Nanobody substitutions against the transcriptional activator HxlR

The target was the HTH-type transcriptional activator HxlR from Bacteroidales, possibly a single domain of it. The site was a mostly helical surface that included a short polar loop.

Target sequence: MNSLQLQENLKKYTRIEDCPIRNVLSRFSSKWAMLILCVLSENEATRFNTIGKAIPDISPKVLTETLKNLETDGLVRRKLYAEIPPRVEYSLTELGQSLIPILNNLISWAMDNSAYISKRKKKKSDIH

Starting nanobody (VHH): EVQLVESGGGLVQPGGSLRLSCAASGRIDRVFKFGWFRQAPGKGRELVASISVIFNTDYYPDSVEGRFTISRDNAKRMVYLQMNSLRAEDTAVYYCAAERFLRRWDEYDYWGQGTQVTVSS

In silico complex, binder last:
């Protein structure tokens, strides 16, 4: 890393509005963003209503807002097919696909530890 | 280890119906997705249906949409493919497949041995 590159990197983190953690990670670390990314990873392309069926507790408003944010961030692609009636599909971009191995590691950890975490919640509840 | 065993293939007339079964055993508690693929002689392997274990959603390519239905019975550890309105071009060896880890939509870790489906007059 050369001196100019180091200085540019340090400038990126001197202000809160430039923080990659706040600006990038926060956008896909939410429950809804992570679930939507997982759903979209399972098929080449997915319709809005199919995403809603996969995540039945999400409201259409939150689904729309989250998809729009993911599209703006370059993680999700929205494609309109000019047919009658129009068909809209969502898919992961190559950048979005690059996140999937990372999410898989988190999901695998969660599956490996879910029984332990659930058992501790029951112990706290029972102590009441 | 996941093990998959297909059954239910056979000879059927055009317009007919057939139901394929896939018995899943082993470490299926971590399976994220099941799929059915087919391969005609001299052609590549083609996805015809998939079902998400996590989200309980299904997917079909246009070539079989409306004719094929994938389903699961968790208690029996079975995955099914109901094939209706069969055509000659549906003739192939059909394979059951399973994915244990989140991946690209077309990547599967475990495969069955296949069952032959022949659509002919």
């Amino acid at each position: 890393m050369n001196s100019l590159q180091l200085q540019e990197n340090l400038k990126k983190y001197t202000r809160i509005e430039d923080c990659p953690i706040r600006n990038v990670l926060s956008r896909f670390s939410s429950k809804w963003a992570m679930l939507i990314l997982c759903v979209l990873s399972e098929n080449e392309a997915t319709r809005f209503n199919t995403i809603g069926k996969a995540i039945p507790d999400i409201s259409p408003k939150v689904l729309t807002e989250t998809l729009k944010n993911l599209e703006t961030d370059g993680l999700v692609r929205r494609k309109l097919y000019a047919e009658i009636p129009p068909r809209v599909e969502y898919s992961l971009t190559e950048l979005g696909q690059s996140l999937i191995p990372i999410l898989n590691n988190l999901i695998s950890w969660a599956m490996d530890n879910s029984a332990y975490i659930s058992k501790r919640k029951k112990k706290k509840s029972d102590i009441h | 280890e996941v093990q998959l065993v297909e059954s239910g293939g056979g000879l059927v007339q055009p317009g007919g119906s057939l139901r394929l079964s896939c018995a899943a055993s082993g470490r299926i508690d971590r399976v994220f997705k099941f799929g059915w693929f087919r391969q005609a002689p001299g052609k590549g392997r083609e996805l015809v249906a998939s079902i998400s274990v996590i989200f309980n959603t299904d997917y079909y390519p246009d070539s079989v949409e409306g004719r094929f239905t994938i389903s699961r019975d968790n208690a029996k550890r079975m995955v099914y493919l109901q094939m209706n309105s069969l055509r000659a071009e549906d003739t192939a060896v059909y394979y059951c497949a399973a994915e244990r880890f989140l991946r690209r939509w077309d990547e599967y870790d475990y495969w069955g041995q296949g069952t032959q489906v022949t659509v002919s007059s």

Nothing was tested at the bench, so all structures and effects on binding are computed predictions. Residues are numbered sequentially along each chain, without an antibody numbering scheme. All substitutions were in the binder, each made on the best design so far, called the baseline.

At the start, binder CDR1 placed R30 against target M111 and D112, F32 against target I107 and M111, and K33 at the backbone of target E42. In CDR2, S52 hydrogen-bonded to target E42, while F55, T57 and Y59 covered target C38, V39, E42, N43 and A54. In CDR3, L102 lay among target C38, I100 and N104, and W105 ran along target S41 to E44.

1. Predicted binding after F101->G was far better than that of the starting design. In CDR3, the phenylalanine had only grazed target N104 and S108, and glycine just brushed N104. These contacts do not explain the gain, though removing a bulky, little-used ring may have let the loop settle more easily. This variant became the baseline.

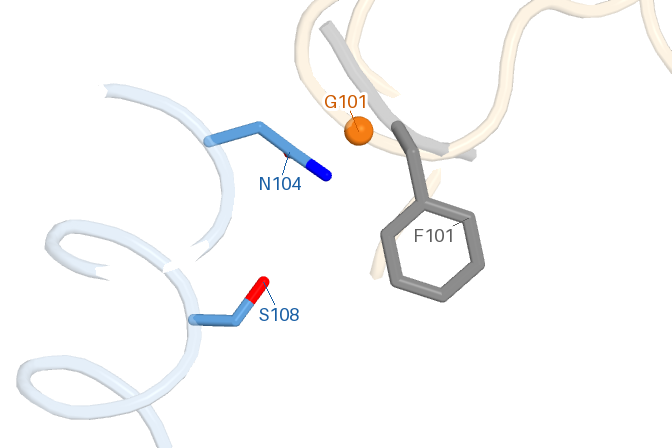
F101->G beside target N104 and S108, with the old side chain in gray, the new residue in orange and target residues in blue. Throughout, dashed lines are the polar contacts of just the one model drawn; the text follows the consensus of the predictions, so the two can differ.

2. Introducing F55->Y/G101->S brought a steep decline in predicted binding. Binder F55 had rested on target C38, V39, E42 and A54, but the variant could not be placed reliably. A hydroxyl may be unwelcome on that largely nonpolar patch, although neither substitution was tested alone. Both were dropped.

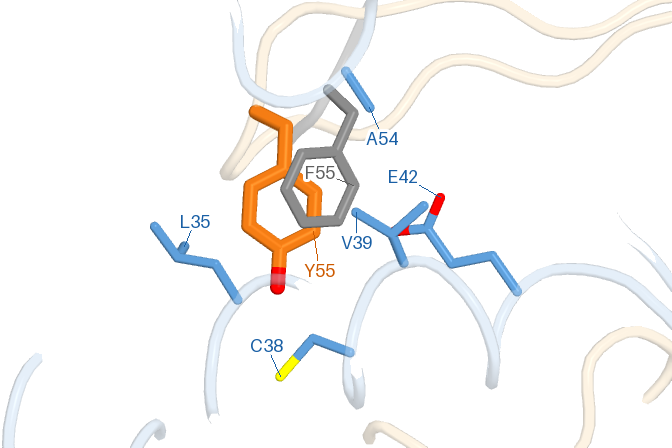
F55->Y with target L35, C38, V39, E42 and A54.

3. With Y59->Q/G101->N, modelled binding was essentially unaffected. Binder Q59 kept the tyrosine's contact with target N43, added a hydrogen bond to it and reached T50, while binder N101 hydrogen-bonded to target N104. Losses elsewhere may have offset these bonds, since binder F32 left target I107 and binder K33 released target E42. The baseline stayed.

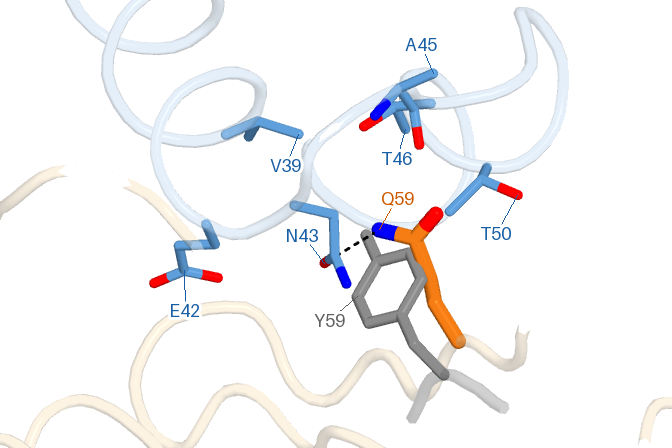
Y59->Q near target E42, N43 and T50.

4. Under K33->H/L102->F, the interface was predicted to become weaker. Binder H33 still hydrogen-bonded to target E42. At binder position 102, phenylalanine kept target C38 and the backbone bond to N104, but packed against E42 and I107 in place of I100 and N104. The ring may have fitted the leucine's hollow poorly, though the histidine could also have contributed. Neither was kept.

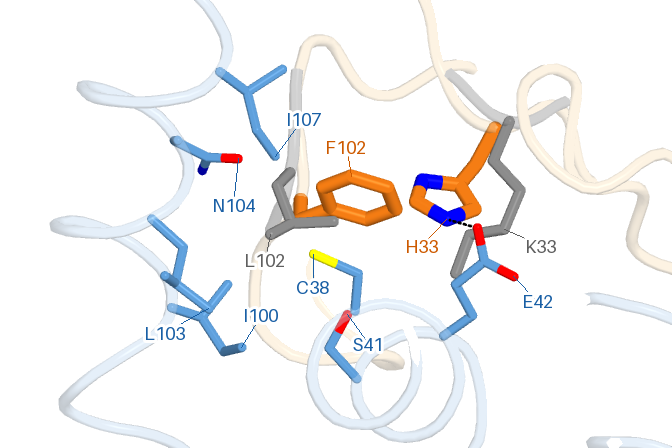
K33->H/L102->F with target C38, E42, I100, N104 and I107.

5. In the K33->E variant, computed recognition of the target was far poorer than in the baseline. The lysine had hydrogen-bonded to the backbone of target E42, whereas glutamate gave no dependable pose. Repulsion between two nearby carboxylates is a plausible cause. Lysine was retained.

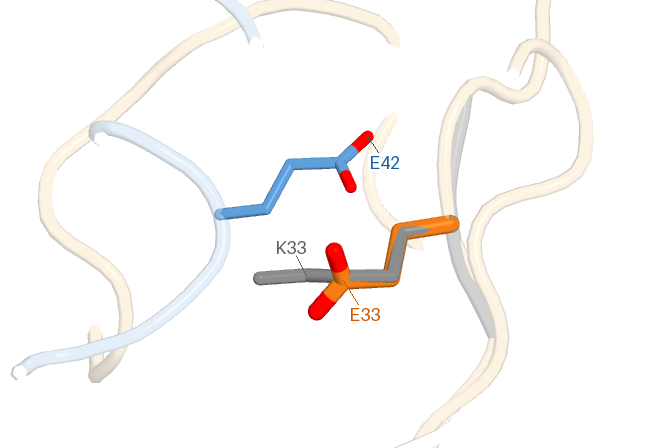
K33->E beside target E42, with the variant laid onto the earlier design's pose.

6. Expected binding after G101->E/W105->E was far worse than that of the baseline. Binder W105 had made a backbone-to-backbone hydrogen bond with target S41 and covered E42, N43 and E44. No trustworthy arrangement emerged for the variant, which was discarded. Replacing a broad ring with an acid beside two target glutamates was probably costly, but the effect of binder E101 could not be separated.

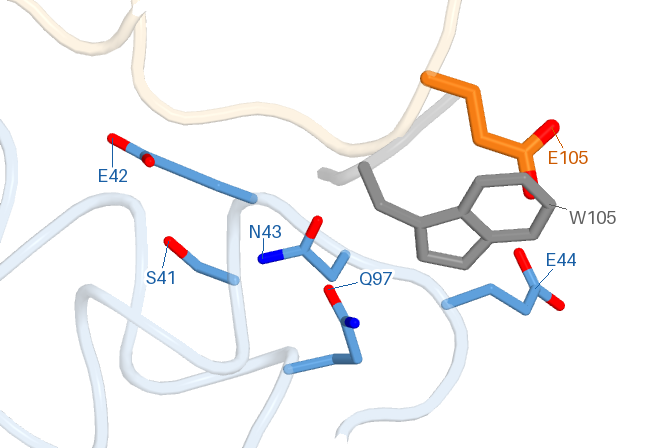
W105->E with target S41, E42, N43, E44 and Q97.

7. Introducing T57->L/R104->L gave an improvement in predicted binding. Binder L57 extended the threonine's contact with target A54 to T50 and K53. Binder position 104 gave up a salt bridge with target E94 and instead packed against S41, Q97 and I100. The neighbouring CDR3 residues also gained contacts: L102 with target L103, R103 through a backbone hydrogen bond with target S41, and W105 with target Q97. Broader packing apparently outweighed the lost charge pair, and both leucines entered the baseline.

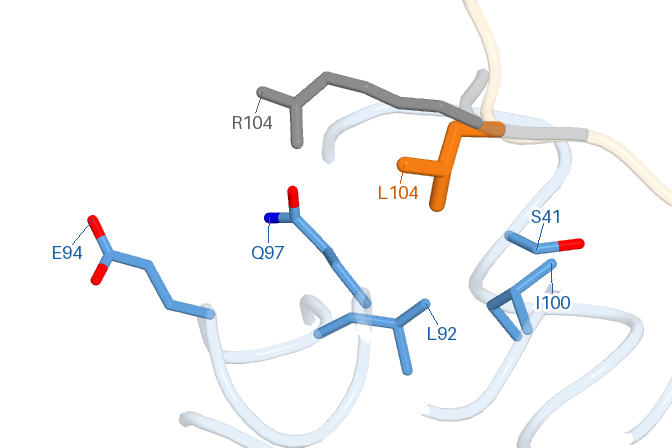
R104->L among target S41, L92, E94, Q97 and I100.

8. With K33->R/L104->R, modelled binding suffered. Binder R33 preserved the bond to the backbone of target E42, but the restored binder R104 touched only target Q97, losing S41 and I100. The bond from binder R103 to target S41 also went, as did the contacts of binder L57 with target T50 and binder W105 with target Q97. This pattern suggests that the leucine had helped seat CDR3, although the pair did not isolate it. The baseline was unchanged.

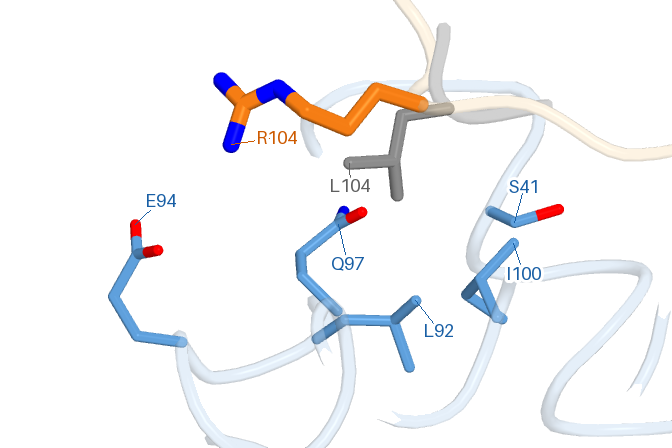
L104->R among target S41, L92, E94, Q97 and I100.

9. Under R30->D/L102->W, the computed interface became much weaker. Binder D30 still touched target M111, but the arginine's salt bridge with target D112 was gone, leaving an acid near an acid. Binder W102 traded target I100 and L103 for E42 and I107, and binder R103 and L104 both lost target S41. Charge mismatch, excess bulk or both could account for the result, and the pair was dropped.

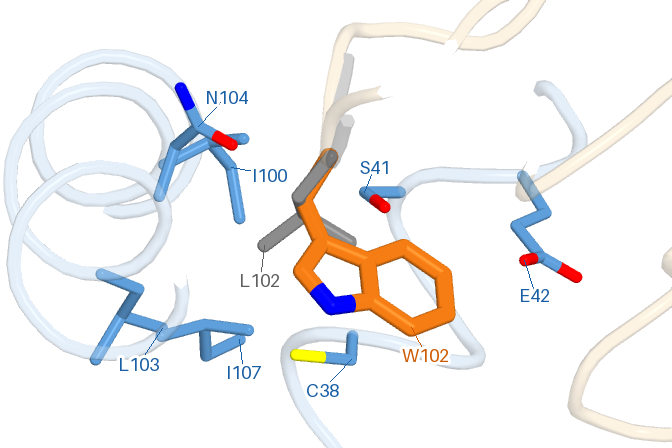
L102->W with target C38, E42, I100, L103, N104 and I107.

10. In the F34->Y/E99->A variant, predicted recognition was improved over the baseline. Neither position made steady contact with the target before or after, and binder K33 lost its bond to target E42, so the contacts offer no explanation. An effect on loop shape, or less negative charge facing an acidic site, is possible. Both substitutions were carried forward.

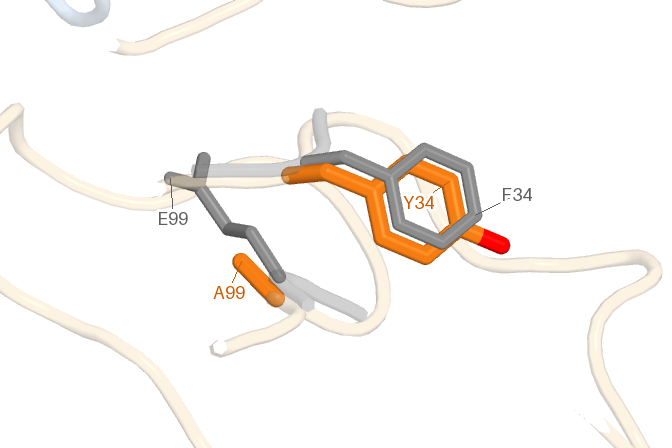
F34->Y/E99->A, with no target residue close enough to be drawn.

11. Computed binding after S50->N/L102->I was on par with that of the baseline. Binder N50 gained a hydrogen bond to target N43, where serine had made no lasting contact. Binder I102 kept target C38 and N104 but exchanged I100 and L103 for I107. Elsewhere, binder K33 regained target E42, while binder F32 lost target I107 and binder L104 lost target S41. Gains and losses seemingly balanced, and the variant was not adopted.

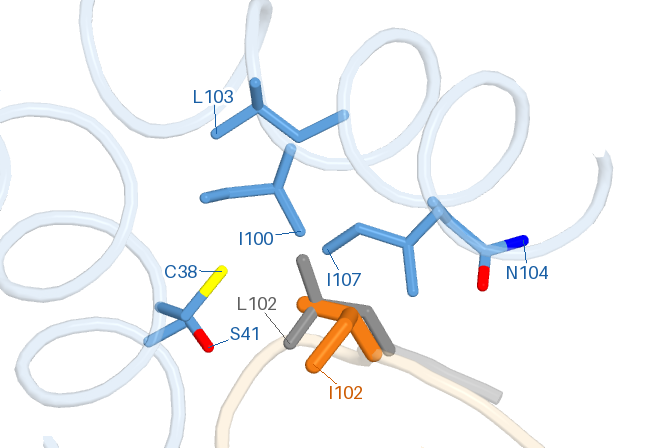
L102->I with target C38, I100, L103, N104 and I107.

12. Introducing S52->K produced a decline in expected binding. The serine had hydrogen-bonded to target E42, whereas lysine lay against E42 and bonded to N43 instead, forming no salt bridge. The position seemed to suit a short hydrogen-bond donor better than a long, positively charged one. Serine stayed.

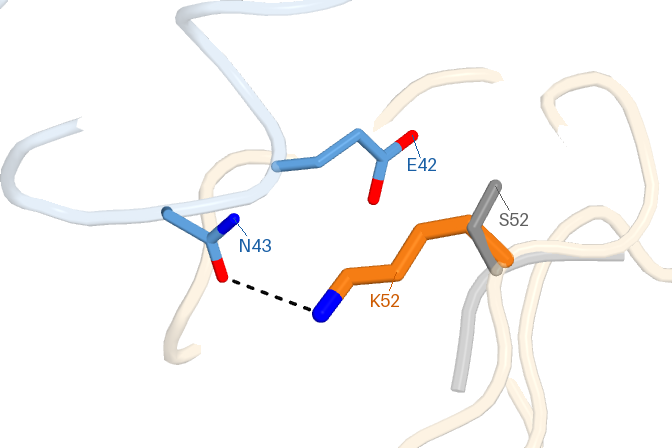
S52->K beside target E42 and N43.

13. With F32->M/S52->L, predicted binding suffered heavily. Binder M32 kept target I107 and M111 and added S108, while binder L52 lost the hydrogen bond to target E42 and met C38. The binder appeared to shift: its F55 left target V39 and E42, and its R30 left target M111. A new salt bridge from binder K33 to target E42, and packing of binder I54 on target I107 and M111, did not compensate. Losing the serine may again have mattered, though methionine could share the blame. Neither was kept.

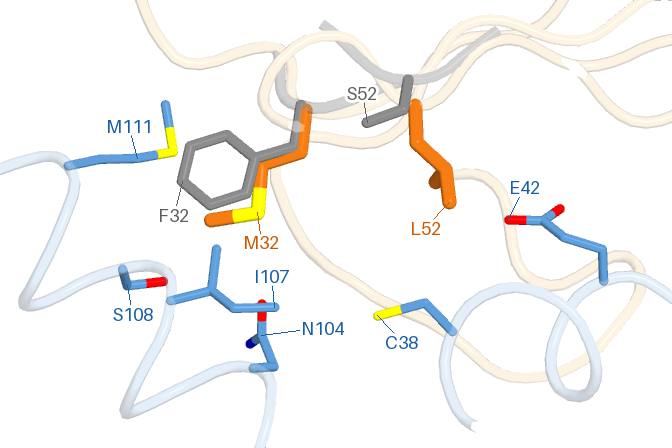
F32->M/S52->L with target C38, E42, I107, S108 and M111, the old binder laid onto the new pose.

14. Under K33->R, the modelled interface became neither appreciably stronger nor weaker. The lysine no longer had a steady target contact in this baseline, and arginine merely leaned on target E42. This tolerance hints that L104->R caused the decline in variant 8, although the baseline had since changed. Lysine remained.

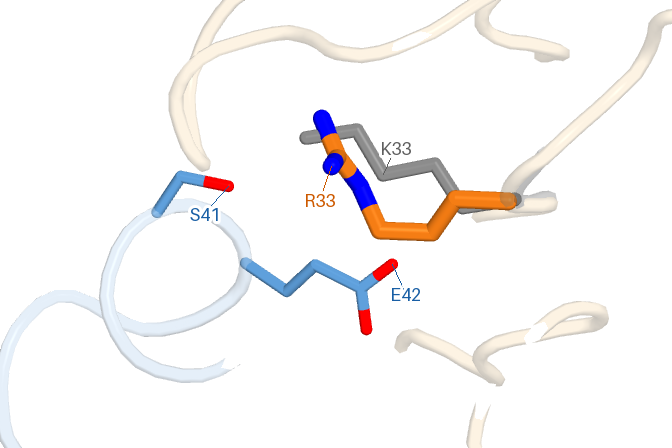
K33->R beside target S41 and E42.

15. In the I28->T variant, predicted recognition was about equal to that of the baseline. Neither side chain at this CDR1 position engaged the target consistently, which probably explains why the added polarity mattered little. The substitution was not adopted.

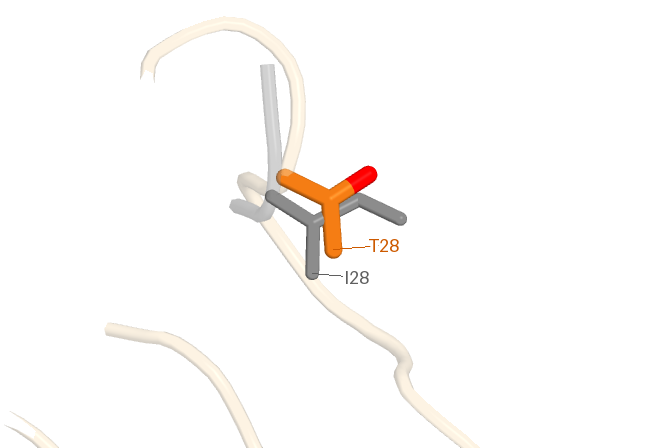
I28->T, with no target residue near enough to be shown.

16. Expected binding after L57->F/L102->W was far worse than that of the baseline. Binder F57 kept target A54 but exchanged T50 for V39. As in variant 9, binder W102 left target I100 and L103 for E42 and I107, and binder R103 and L104 lost target S41. Binder W105 also lost target Q97. The repeated pattern suggests that tryptophan at 102 displaced CDR3, though it was never tried alone. The pair was discarded.

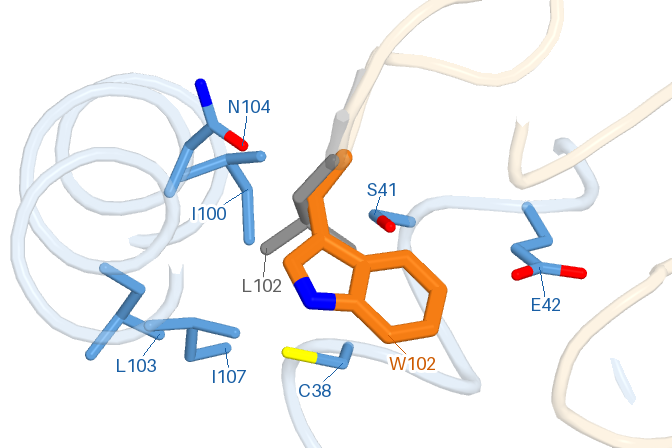
L102->W with target C38, S41, E42, I100, L103 and I107.

17. Introducing G101->A gave no real shift in computed binding. Like glycine, alanine only skimmed target N104. New contacts from binder F55 to target L35 and from binder Y59 to target E42 brought no evident benefit. The position apparently had room for a methyl group, but glycine stayed in the baseline.

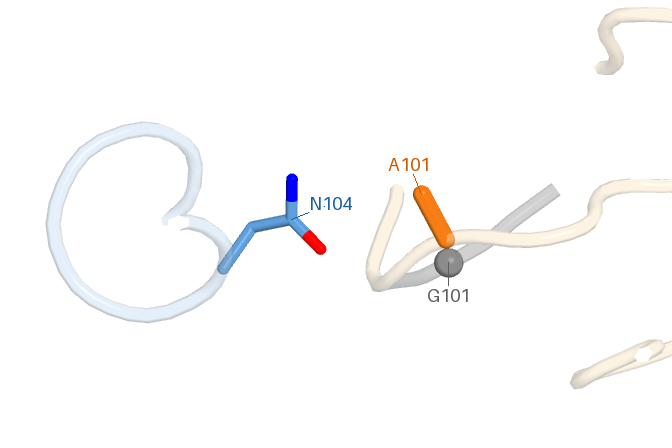
G101->A beside target N104.

18. With D58->E, predicted binding was essentially unaffected. This CDR2 residue had no steady target contact in either form, so lengthening it while keeping its charge presumably changed little. The baseline was retained.

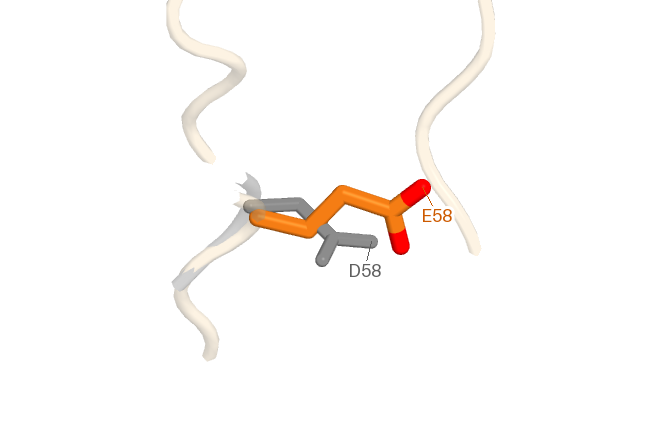
D58->E, with no target residue within drawing range.

The best design was variant 10, which carried F34->Y/T57->L/E99->A/F101->G/R104->L relative to the start. It was predicted to bind far better than the starting nanobody, and its interface was modelled with confidence.

Final sequence: EVQLVESGGGLVQPGGSLRLSCAASGRIDRVFKYGWFRQAPGKGRELVASISVIFNLDYYPDSVEGRFTISRDNAKRMVYLQMNSLRAEDTAVYYCAAARGLRLWDEYDYWGQGTQVTVSS

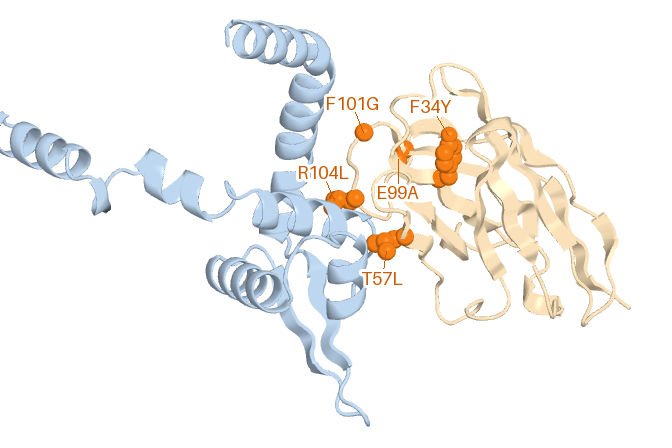
The final complex, with the target in pale blue, the binder in pale orange and side chains that differ from the start as orange spheres.

Against this target, the predictions favored a CDR3 that laid medium-sized aliphatic side chains on the helices: L102 against target C38, I100, L103 and N104, and L104 against target S41, Q97 and I100. Binder R103 and W105 held target S41 through backbone hydrogen bonds, with the tryptophan ring spread over target E42 to E44. At binder position 101, glycine did much better than phenylalanine, and alanine served about as well as glycine.

In CDR2, the favored arrangement had a small donor, S52, at target E42, with nonpolar F55 and L57 over target C38, V39, T50 and A54, and Y59 on target N43. In CDR1, positively charged R30 paired with target D112 and hydrophobic F32 covered target I107 and M111. Binder Y34 and A99 helped as a pair without steady target contacts.

The predictions argued most directly against an acid at binder position 33, lysine at 52 and phenylalanine at 101. On the weaker evidence of paired substitutions, they also disfavored aromatic rings at binder position 102, acids at 30 and 105, leucine at 52, tyrosine at 55 and arginine at 104.